Tuning an antibody Fv against an MqsR family toxin

An arginine on a strand of the target sits between the antibody's two chains, receiving hydrogen bonds from both while a light-chain arginine lies close by. The target is a type II toxin-antitoxin system MqsR family toxin from Lactobacillaceae. Every structure and every change in binding described here comes from computation, and none has been measured.

Target sequence: MVNDIEIGMTLARLQTWVARDSFSVVDRQAKHAQAPNRSLIKLAVRDMLKTDFVRKDVDRDRPAEFVWIFITKYGDYYYIKFKFVTGPIKVKFISFHLARK

Starting Fv: VH: QVQLQQSGPEDVKPGASVKISCKASGYSFTGPKIEYNWVKQSPGKGLEWLAHILGLVYDDYNPSLKSRATLTVDKSSSTVYLELRSLTSEDSSVYYCARTDYSGDIYALEYWGQGTTVTVSS VL: DIVMTQTPSSLPVSLGDQASISCRSSQSLQYNEDDSLLEWYLQKPGQSPKLLIYKASNRASGVPDRFSGSGSGTDFTLKISRVEAEDLGIYYCFQNIQRLRTFGAGTKLELK

Structure prediction before any mutation:
């Protein structure tokens, strides 16, 4: 289990960078009819809570790195999977999609 | 006292589809941290993780299914369904559903259904 | 993909013996400082798999204390201090550290 302090720091870090527009979204969300626009992402991330944390996974492509998984309610539920990256963009959303159907 | 009750055995022809059910009863069917998993057991090949649905919003699949599978949910009946399409003899197996709750500390396949035997015969 | 290598594939025993089963992963299963996401399941003949051990060393509810799990990172062991008839069956290790979860090939615990 990731402890509450680590969850809180990770969430604050995510929220800081997303508010600064320092994020990208992977295009491979095509199985969902609509990818959220950037304004929706910023609002949903702003409202995320520590209790929305589900787990982290080892990154499939980079075994020394983790991806973070939250499920947050913003109208409907959103599945949010992201990692921190180096460079001018600090956050990469691997998944950001609302409940199917 | 979570219980997972699966649908009965299926005898089908190659190329057909089947839809296996997993009905949950007990404390809670849904929640953002509830995960339902499907596991395949072929004779002589052991256990293979197939798919999961997390929080009823995120489903994902083992690439070995080659996009032939779909998970769906019926909240009113507390049931998760696994649909398998374009069946071949290699799909003849016992299929288990299993449940994880990430709000607890265990992070494991704590509850298992009784299994559903699928036989694909020409 | 994380490959889980279980040894031995078959383990003949007499009742009362100590038994030991090894599981090695091709990548670290360490989730945090304390937890490896490695599980042990027992499948008795004609039954569904049952959780025995989670996070490498924690016994699930109702699992006798003759079962113990140990290890971290990539090397894990399940020990049975005194095998009973109800312990016979196939033991599987399982990793739950990344999206594609994988089982070991299994170890059949059987009477000599």
């Amino acid at each position: 289990m990731v402890n509450d302090i680590e969850i809180g720091m990770t969430l604050a870090r995510l929220q800081t960078w997303v508010a600064r527009d320092s994020f990208s979204v992977v295009d491979r969300q095509a199985k969902h009819a609509q990818a959220p626009n950037r304004s929706l992402i910023k609002l949903a991330v702003r409202d995320m809570l520590k209790t929305d944390f589900v787990r982290k996974d080892v990154d499939r492509d980079r075994p020394a790195e983790f991806v973070w998984i939250f499920i947050t309610k913003y109208g409907d539920y959103y599945y949010i999977k992201f990692k921190f990256v180096t460079g001018p963009i600090k956050v990469k959303f691997i998944s950001f999609h609302l409940a199917r159907k | 006292q979570v219980q997972l009750q699966q649908s009965g055995p299926e005898d089908v022809k190659p190329g057909a589809s089947v839809k296996i059910s997993c009905k949950a009863s007990g404390y809670s069917f849904t929640g953002p941290k509830i995960e339902y998993n499907w596991v395949k057991q072929s004779p002589g090949k052991g256990l293979e993780w197939l798919a999961h649905i997390l929080g009823l919003v995120y489903d994902d699949y083992n690439p070995s299914l080659k996009s032939r599978a779909t998970l769906t949910v019926d909240k009113s009946s507390s049931t998760v369904y696994l649909e398998l399409r374009s069946l071949t003899s290699e799909d003849s197996s016992v299929y288990y559903c299993a449940r994880t709750d990430y709000s607890g500390d265990i992070y494991a396949l704590e509850y298992w259904g009784q299994g559903t035997t699928v036989t694909v015969s020409s | 993909d994380i490959v889980m290598t279980q040894t031995p594939s078959s383990l003949p025993v007499s009742l009362g013996d100590q038994a030991s089963i090894s599981c090695r992963s091709s990548q670290s299963l360490q989730y945090n400082e304390d937890d490896s996401l490695l599980e042990w399941y027992l499948q008795k003949p004609g039954q569904s798999p049952k959780l025995l051990i989670y996070k490498a060393s924690n016994r699930a509810s109702g699992v006798p204390d003759r079962f113990s799990g140990s290890g971290s990172g990539t090397d894990f062991t399940l020990k049975i201090s005194r095998v009973e008839a109800e312990d016979l069956g196939i033991y599987y290790c399982f990793q739950n550290i990344q999206r594609l979860r994988t089982f070991g090939a299994g170890t059949k615990l059987e009477l000599k």

Antibody residues are labelled HC (heavy chain) or LC (light chain) and numbered sequentially along each chain, not by an antibody numbering scheme. Residues without a chain label belong to the target.

That target arginine is R55. In the starting model, CDR-H3, CDR-L1 and CDR-L3 gather along the stretch from V54 to V58, while CDR-H1 and CDR-H2 cover I71, Y79 and A99. Each mutant is built on the current lead, the best design so far, and compared with it.

1. HC D60E lengthens an acidic side chain in CDR-H2 that has no stable contact with the target. Should the binder carry it, its predicted affinity holds steady. The glutamate reaches K81 and forms a salt bridge, but such pairs often barely repay the cost of shedding water, which may be the case here. The starting design remains the lead.

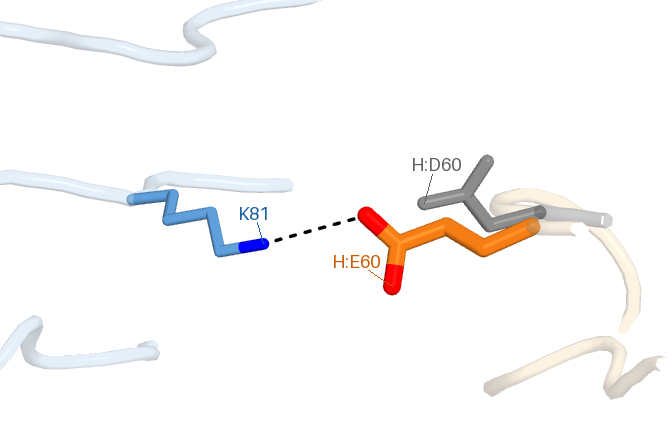
HC D60E beside target K81, with the old side chain in gray, the new one in orange and target residues in blue. These views use one predicted model apiece and draw its polar contacts as dashes; the text follows the consensus of the predictions, so the two can differ.

2. LC L100P replaces a CDR-L3 leucine that makes no lasting contact. Against the current lead, the variant is predicted to bind tighter. The proline makes no steady contact either, but elsewhere HC V57 now packs against Y79, HC Y58 hydrogen-bonds to K81 and HC D60 pairs with R60. Proline restricts the backbone, so it may hold the loop in a shape that seats the whole Fv better. The mutation is carried forward.

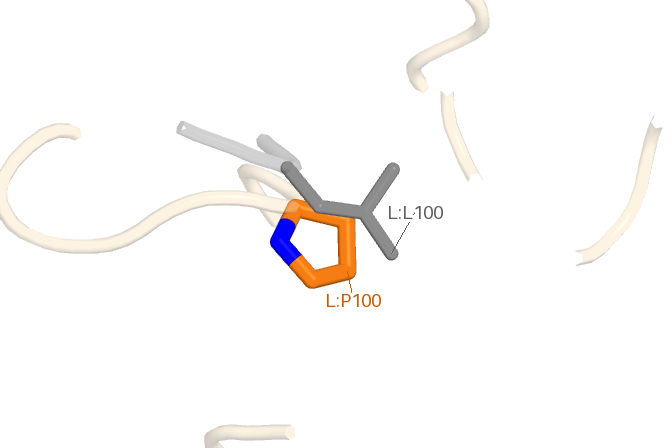
LC L100P, with no target residue near enough to draw.

3. HC D59N, HC Y102L and LC Y31K come together. In the current lead, HC D59 forms a salt bridge with K31, HC Y102 lies against V54 and R55 and hydrogen-bonds to the latter, and LC Y31 packs against K56 and shares backbone hydrogen bonds with it. This mutant looks like a large step backward in predicted binding. The model finds no reliable way to place it on the target. Losing a charge and two aromatic rings at once is a plausible cause, but no single mutation can be blamed. All three are dropped.

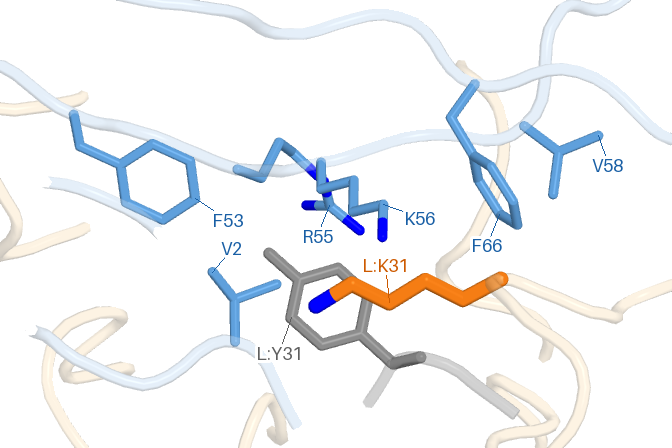
LC Y31K, one of the three mutations, among target residues including F53, R55, K56 and F66.

4. LC Q98W changes a CDR-L3 glutamine that rests against V58 and R60 and hydrogen-bonds to the backbone of target D59. The modeled complex suggests that it loosens binding greatly. The tryptophan packs against V58 and P63, and LC I97 picks up F66, but the bond to D59 is gone. So are the backbone hydrogen bond between LC I97 and V58 and a salt bridge between LC R101 and D57. The bulky ring probably pushes the loop out of register, and the glutamine stays.

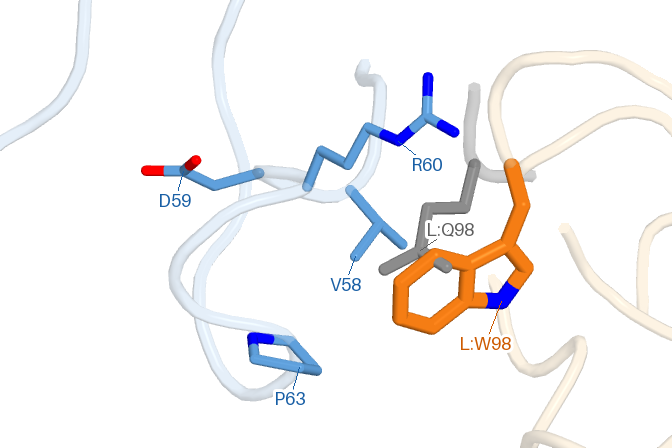
LC Q98W with target V58, D59, R60 and P63.

5. LC I97W alters the neighbouring isoleucine, which packs against V58 and pairs with it backbone to backbone. With this mutation, the binder's affinity is expected to fall. The tryptophan spreads over K56, D57 and V58, yet the backbone bond and the LC R101 bridge to D57 again disappear. Extra surface seems a poor exchange for a closely fitted backbone, and the lead is unchanged.

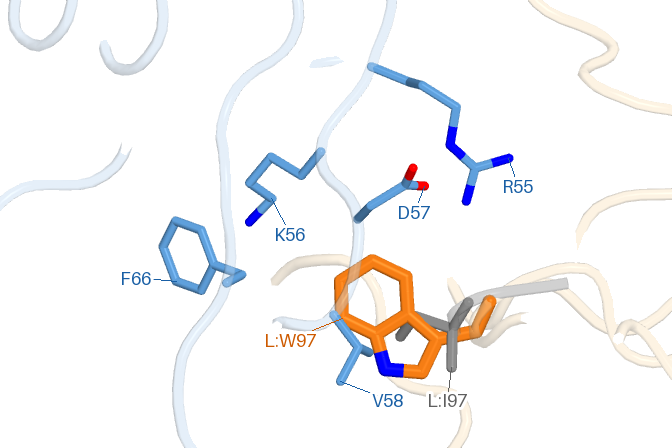
LC I97W with target residues R55 through V58 and F66.

6. HC Y58H swaps a CDR-H2 tyrosine that packs against Y79 and H97 and hydrogen-bonds to K81. Compared with the current lead, the variant binds tighter in the prediction. Histidine keeps both packing partners and hydrogen-bonds to H97 instead, while HC V57 gains Y77 and gives up A99. The smaller ring, with its own polar atoms, likely fits this spot more snugly. This mutant becomes the lead.

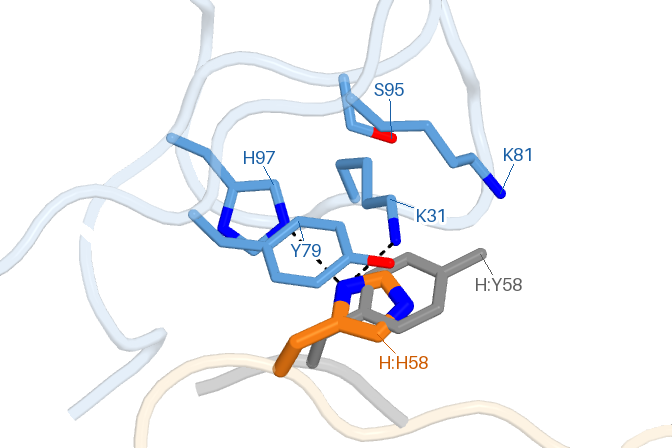
HC Y58H with target K31, Y79, K81, S95 and H97.

7. LC R99L removes a CDR-L3 arginine that forms a salt bridge with D57 but also sits near the positive charge of K81. In the calculation, this mutant looks like a wash. Leucine only grazes D57 and R60, and HC V57 trades Y77 for A99. Losing an attraction and a repulsion together may leave the balance even. The lead keeps its arginine.

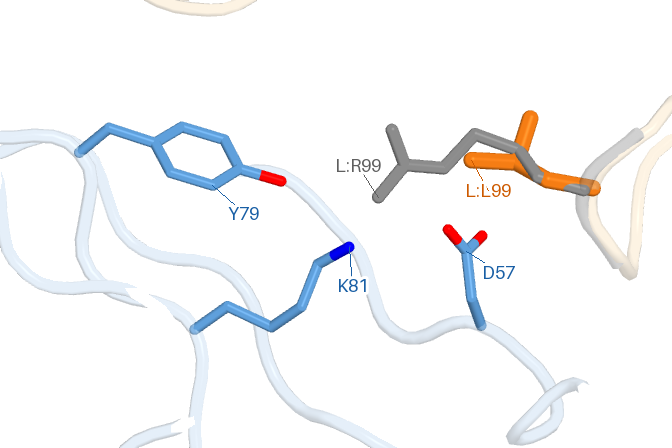
LC R99L with target D57, Y79 and K81.

8. HC L54F, LC Y31H and LC N32A are combined. HC L54 in CDR-H2 nestles against V54, I71 and Y79, LC Y31 in CDR-L1 holds K56, and LC N32 has no regular partner. The model suggests that the trio sharply loosens binding. No trustworthy arrangement of the complex emerges, so there are no new contacts to read. Phenylalanine may crowd its patch, or histidine may serve K56 less well than tyrosine, but these possibilities cannot be separated. None of the mutations is kept.

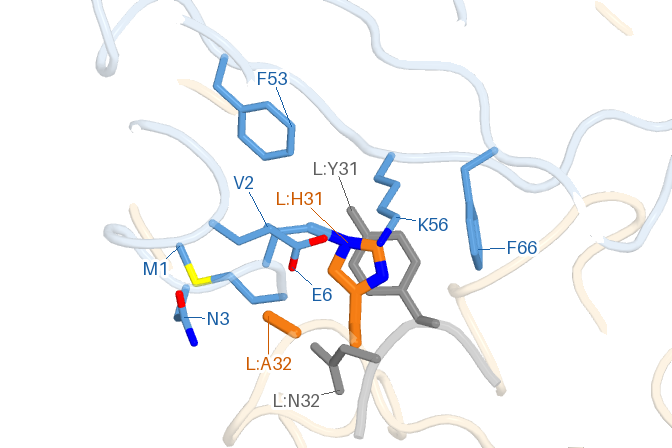
LC Y31H and LC N32A, two of the three mutations, near target residues including M1, F53, K56 and F66.

9. LC R101W replaces another CDR-L3 arginine, which bridges to D57 while lying close to the like-charged R55. Should the binder carry it, its computed affinity stays about level. The tryptophan just brushes R55, and HC Y107 gains contact with M1. Meanwhile LC N96 loses a hydrogen bond to R55 and HC V57 leaves Y77. Relief from repulsion may offset these losses and the missing salt bridge. The lead stands.

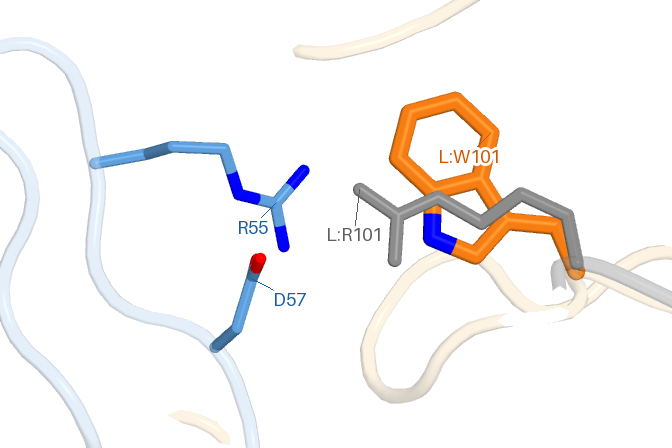
LC R101W with target R55 and D57.

10. LC Q30R adds a positive charge in CDR-L1, where the glutamine only skims F66. Variant and current lead are predicted to bind about equally. The arginine touches F66 just as lightly, and HC V57 loses Y77. With no salt bridge formed, the new charge probably has little to contribute, and it is not adopted.

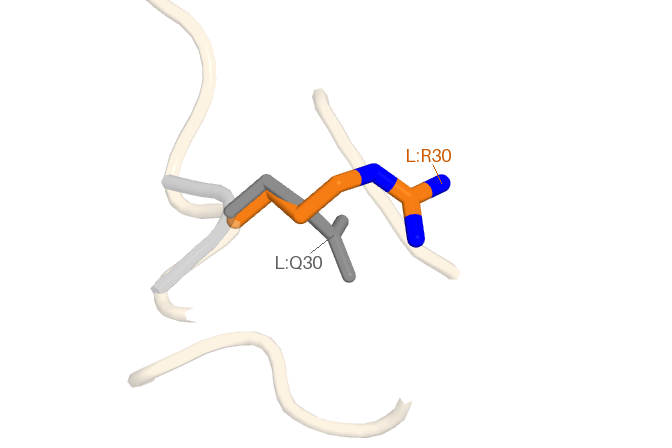
LC Q30R, with no target residue within drawing range.

11. HC H58L changes the histidine that packs against Y79 and H97 and hydrogen-bonds to H97. By prediction, this mutant is a step backward. Leucine retains only Y79. Nearby, HC P32 and HC V57 lose Y77 and HC L54 loses I71, although HC V57 regains A99. Tyrosine and histidine both offer a flat ring and a hydrogen bond, and leucine's lack of either likely explains the drop. Histidine stays.

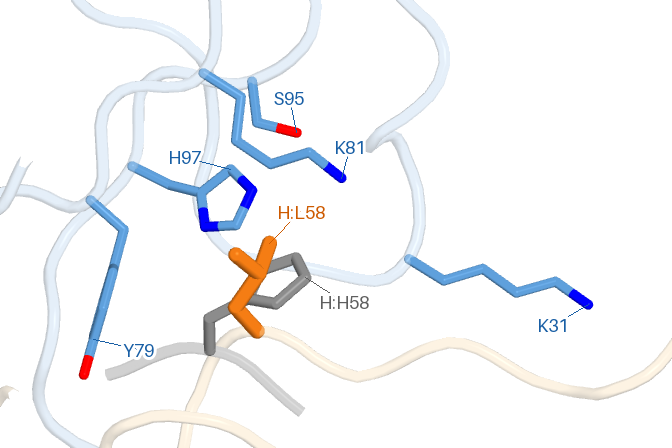
HC H58L with target K31, Y79, K81, S95 and H97.

12. HC G104T puts a side chain on a CDR-H3 glycine that has no persistent contact. The modeled complex suggests essentially no change in binding. Threonine finds no partner either, so the loop appears to tolerate a small branched residue here without profiting from it. The lead is unchanged.

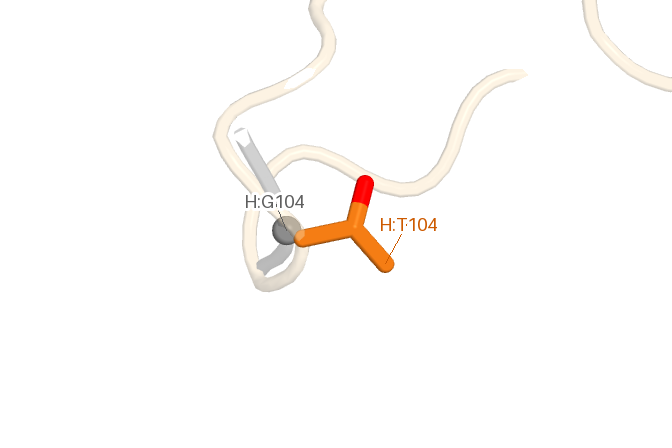
HC G104T, with no target residue close enough to show.

13. LC D35A removes a CDR-L1 charge that has no steady partner on the target. With alanine there, affinity is expected to hold steady. The new residue also stays out of contact, and HC V57 slips off Y77. The aspartate seems to matter little to the interface, but the lead retains it.

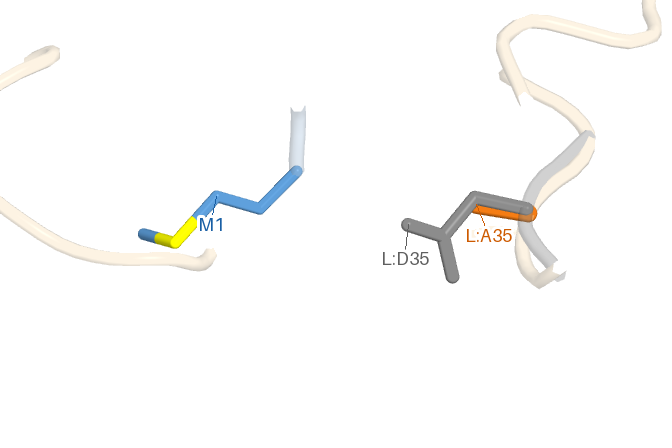
LC D35A with target M1.

14. HC Y102N shrinks the CDR-H3 tyrosine that covers V54 and R55 and hydrogen-bonds to R55. Set against the current lead, the variant is predicted to bind more weakly. Asparagine touches only V54, and HC Y107 loses its hydrogen bond to that residue's backbone. HC P32 and HC V57 leave Y77, with the valine shifting to I71 and A99. A short amide probably cannot replace a ring that both lies along the arginine and bonds to it. The tyrosine stays.

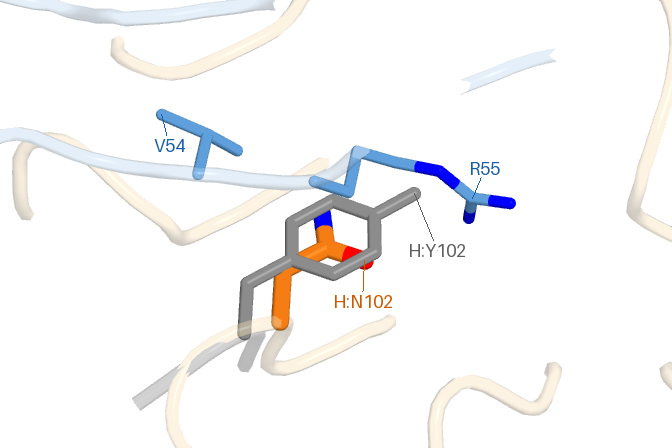
HC Y102N with target V54 and R55.

15. HC V57I joins two mutations seen earlier, HC D60E and LC R99L. In the current lead, HC V57 packs against Y77, Y79 and L98, HC D60 has no stable contact, and LC R99 bridges to D57 near K81. The mutant looks like an improvement in predicted binding. Isoleucine spans I71, Y77, Y79 and A99, HC E60 pairs with K81, LC L99 makes only glancing contact, and HC D59 regains its salt bridge with K31.

The isoleucine may fill a patch that valine covers only in part, while an added acid contact and a removed arginine could make K81 a better neighbour. The other two mutations each made little difference alone, but HC V57I is never tested singly, so the credit belongs to the set. All three are carried forward.

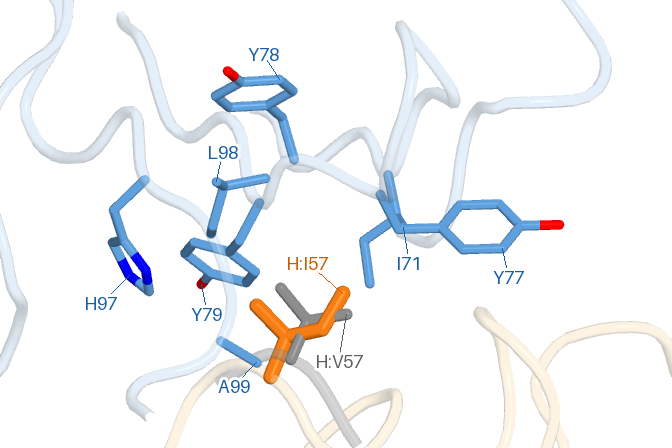
HC V57I, one of the three mutations, among target residues including I71, Y77, Y79, L98 and A99.

16. HC L54T places a smaller, more polar residue where leucine packs against V54, I71 and Y79. The modeled complex suggests that binding barely changes. Threonine keeps only Y79, and the contacts do not explain why that loss costs so little. The lead keeps its leucine.

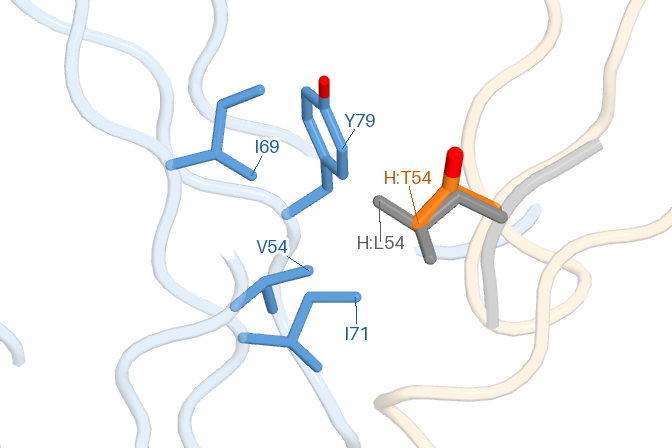
HC L54T with target V54, I69, I71 and Y79.

The best design overall is mutant 15, carrying HC V57I, HC Y58H, HC D60E, LC R99L and LC L100P. It is predicted to bind far better than the starting Fv, and its interface is modeled with confidence.

Final Fv: VH: QVQLQQSGPEDVKPGASVKISCKASGYSFTGPKIEYNWVKQSPGKGLEWLAHILGLIHDEYNPSLKSRATLTVDKSSSTVYLELRSLTSEDSSVYYCARTDYSGDIYALEYWGQGTTVTVSS VL: DIVMTQTPSSLPVSLGDQASISCRSSQSLQYNEDDSLLEWYLQKPGQSPKLLIYKASNRASGVPDRFSGSGSGTDFTLKISRVEAEDLGIYYCFQNIQLPRTFGAGTKLELK

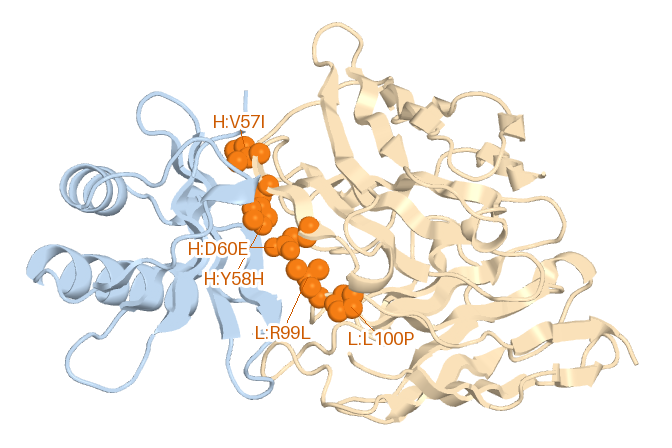
The whole final complex, with the target in pale blue, the binder in pale orange and side chains that differ from the start as orange spheres.

Along the target stretch from V54 to D59, the predictions favor a close fit rich in hydrogen bonds. R55 is best served by tyrosine at HC 102, supported by HC Y107 and LC N96. LC Y31 holds K56, though it is only ever changed alongside other residues. Around V58, the models prefer the moderate size of LC I97 and LC Q98, with proline at LC 100 possibly steadying their loop.

On the patch formed by I71, Y77, Y79 and H97, the predictions favor a small polar ring, histidine, at HC 58. They also favor isoleucine at HC 57 in combination with glutamate at HC 60 and leucine at LC 99, leaving acidic side chains facing K31 and K81. They argue against tryptophan at LC 97 or LC 98, leucine at HC 58 and asparagine at HC 102. Single changes that only add a salt bridge, or remove an arginine caught between attraction and repulsion, bring no predicted gain.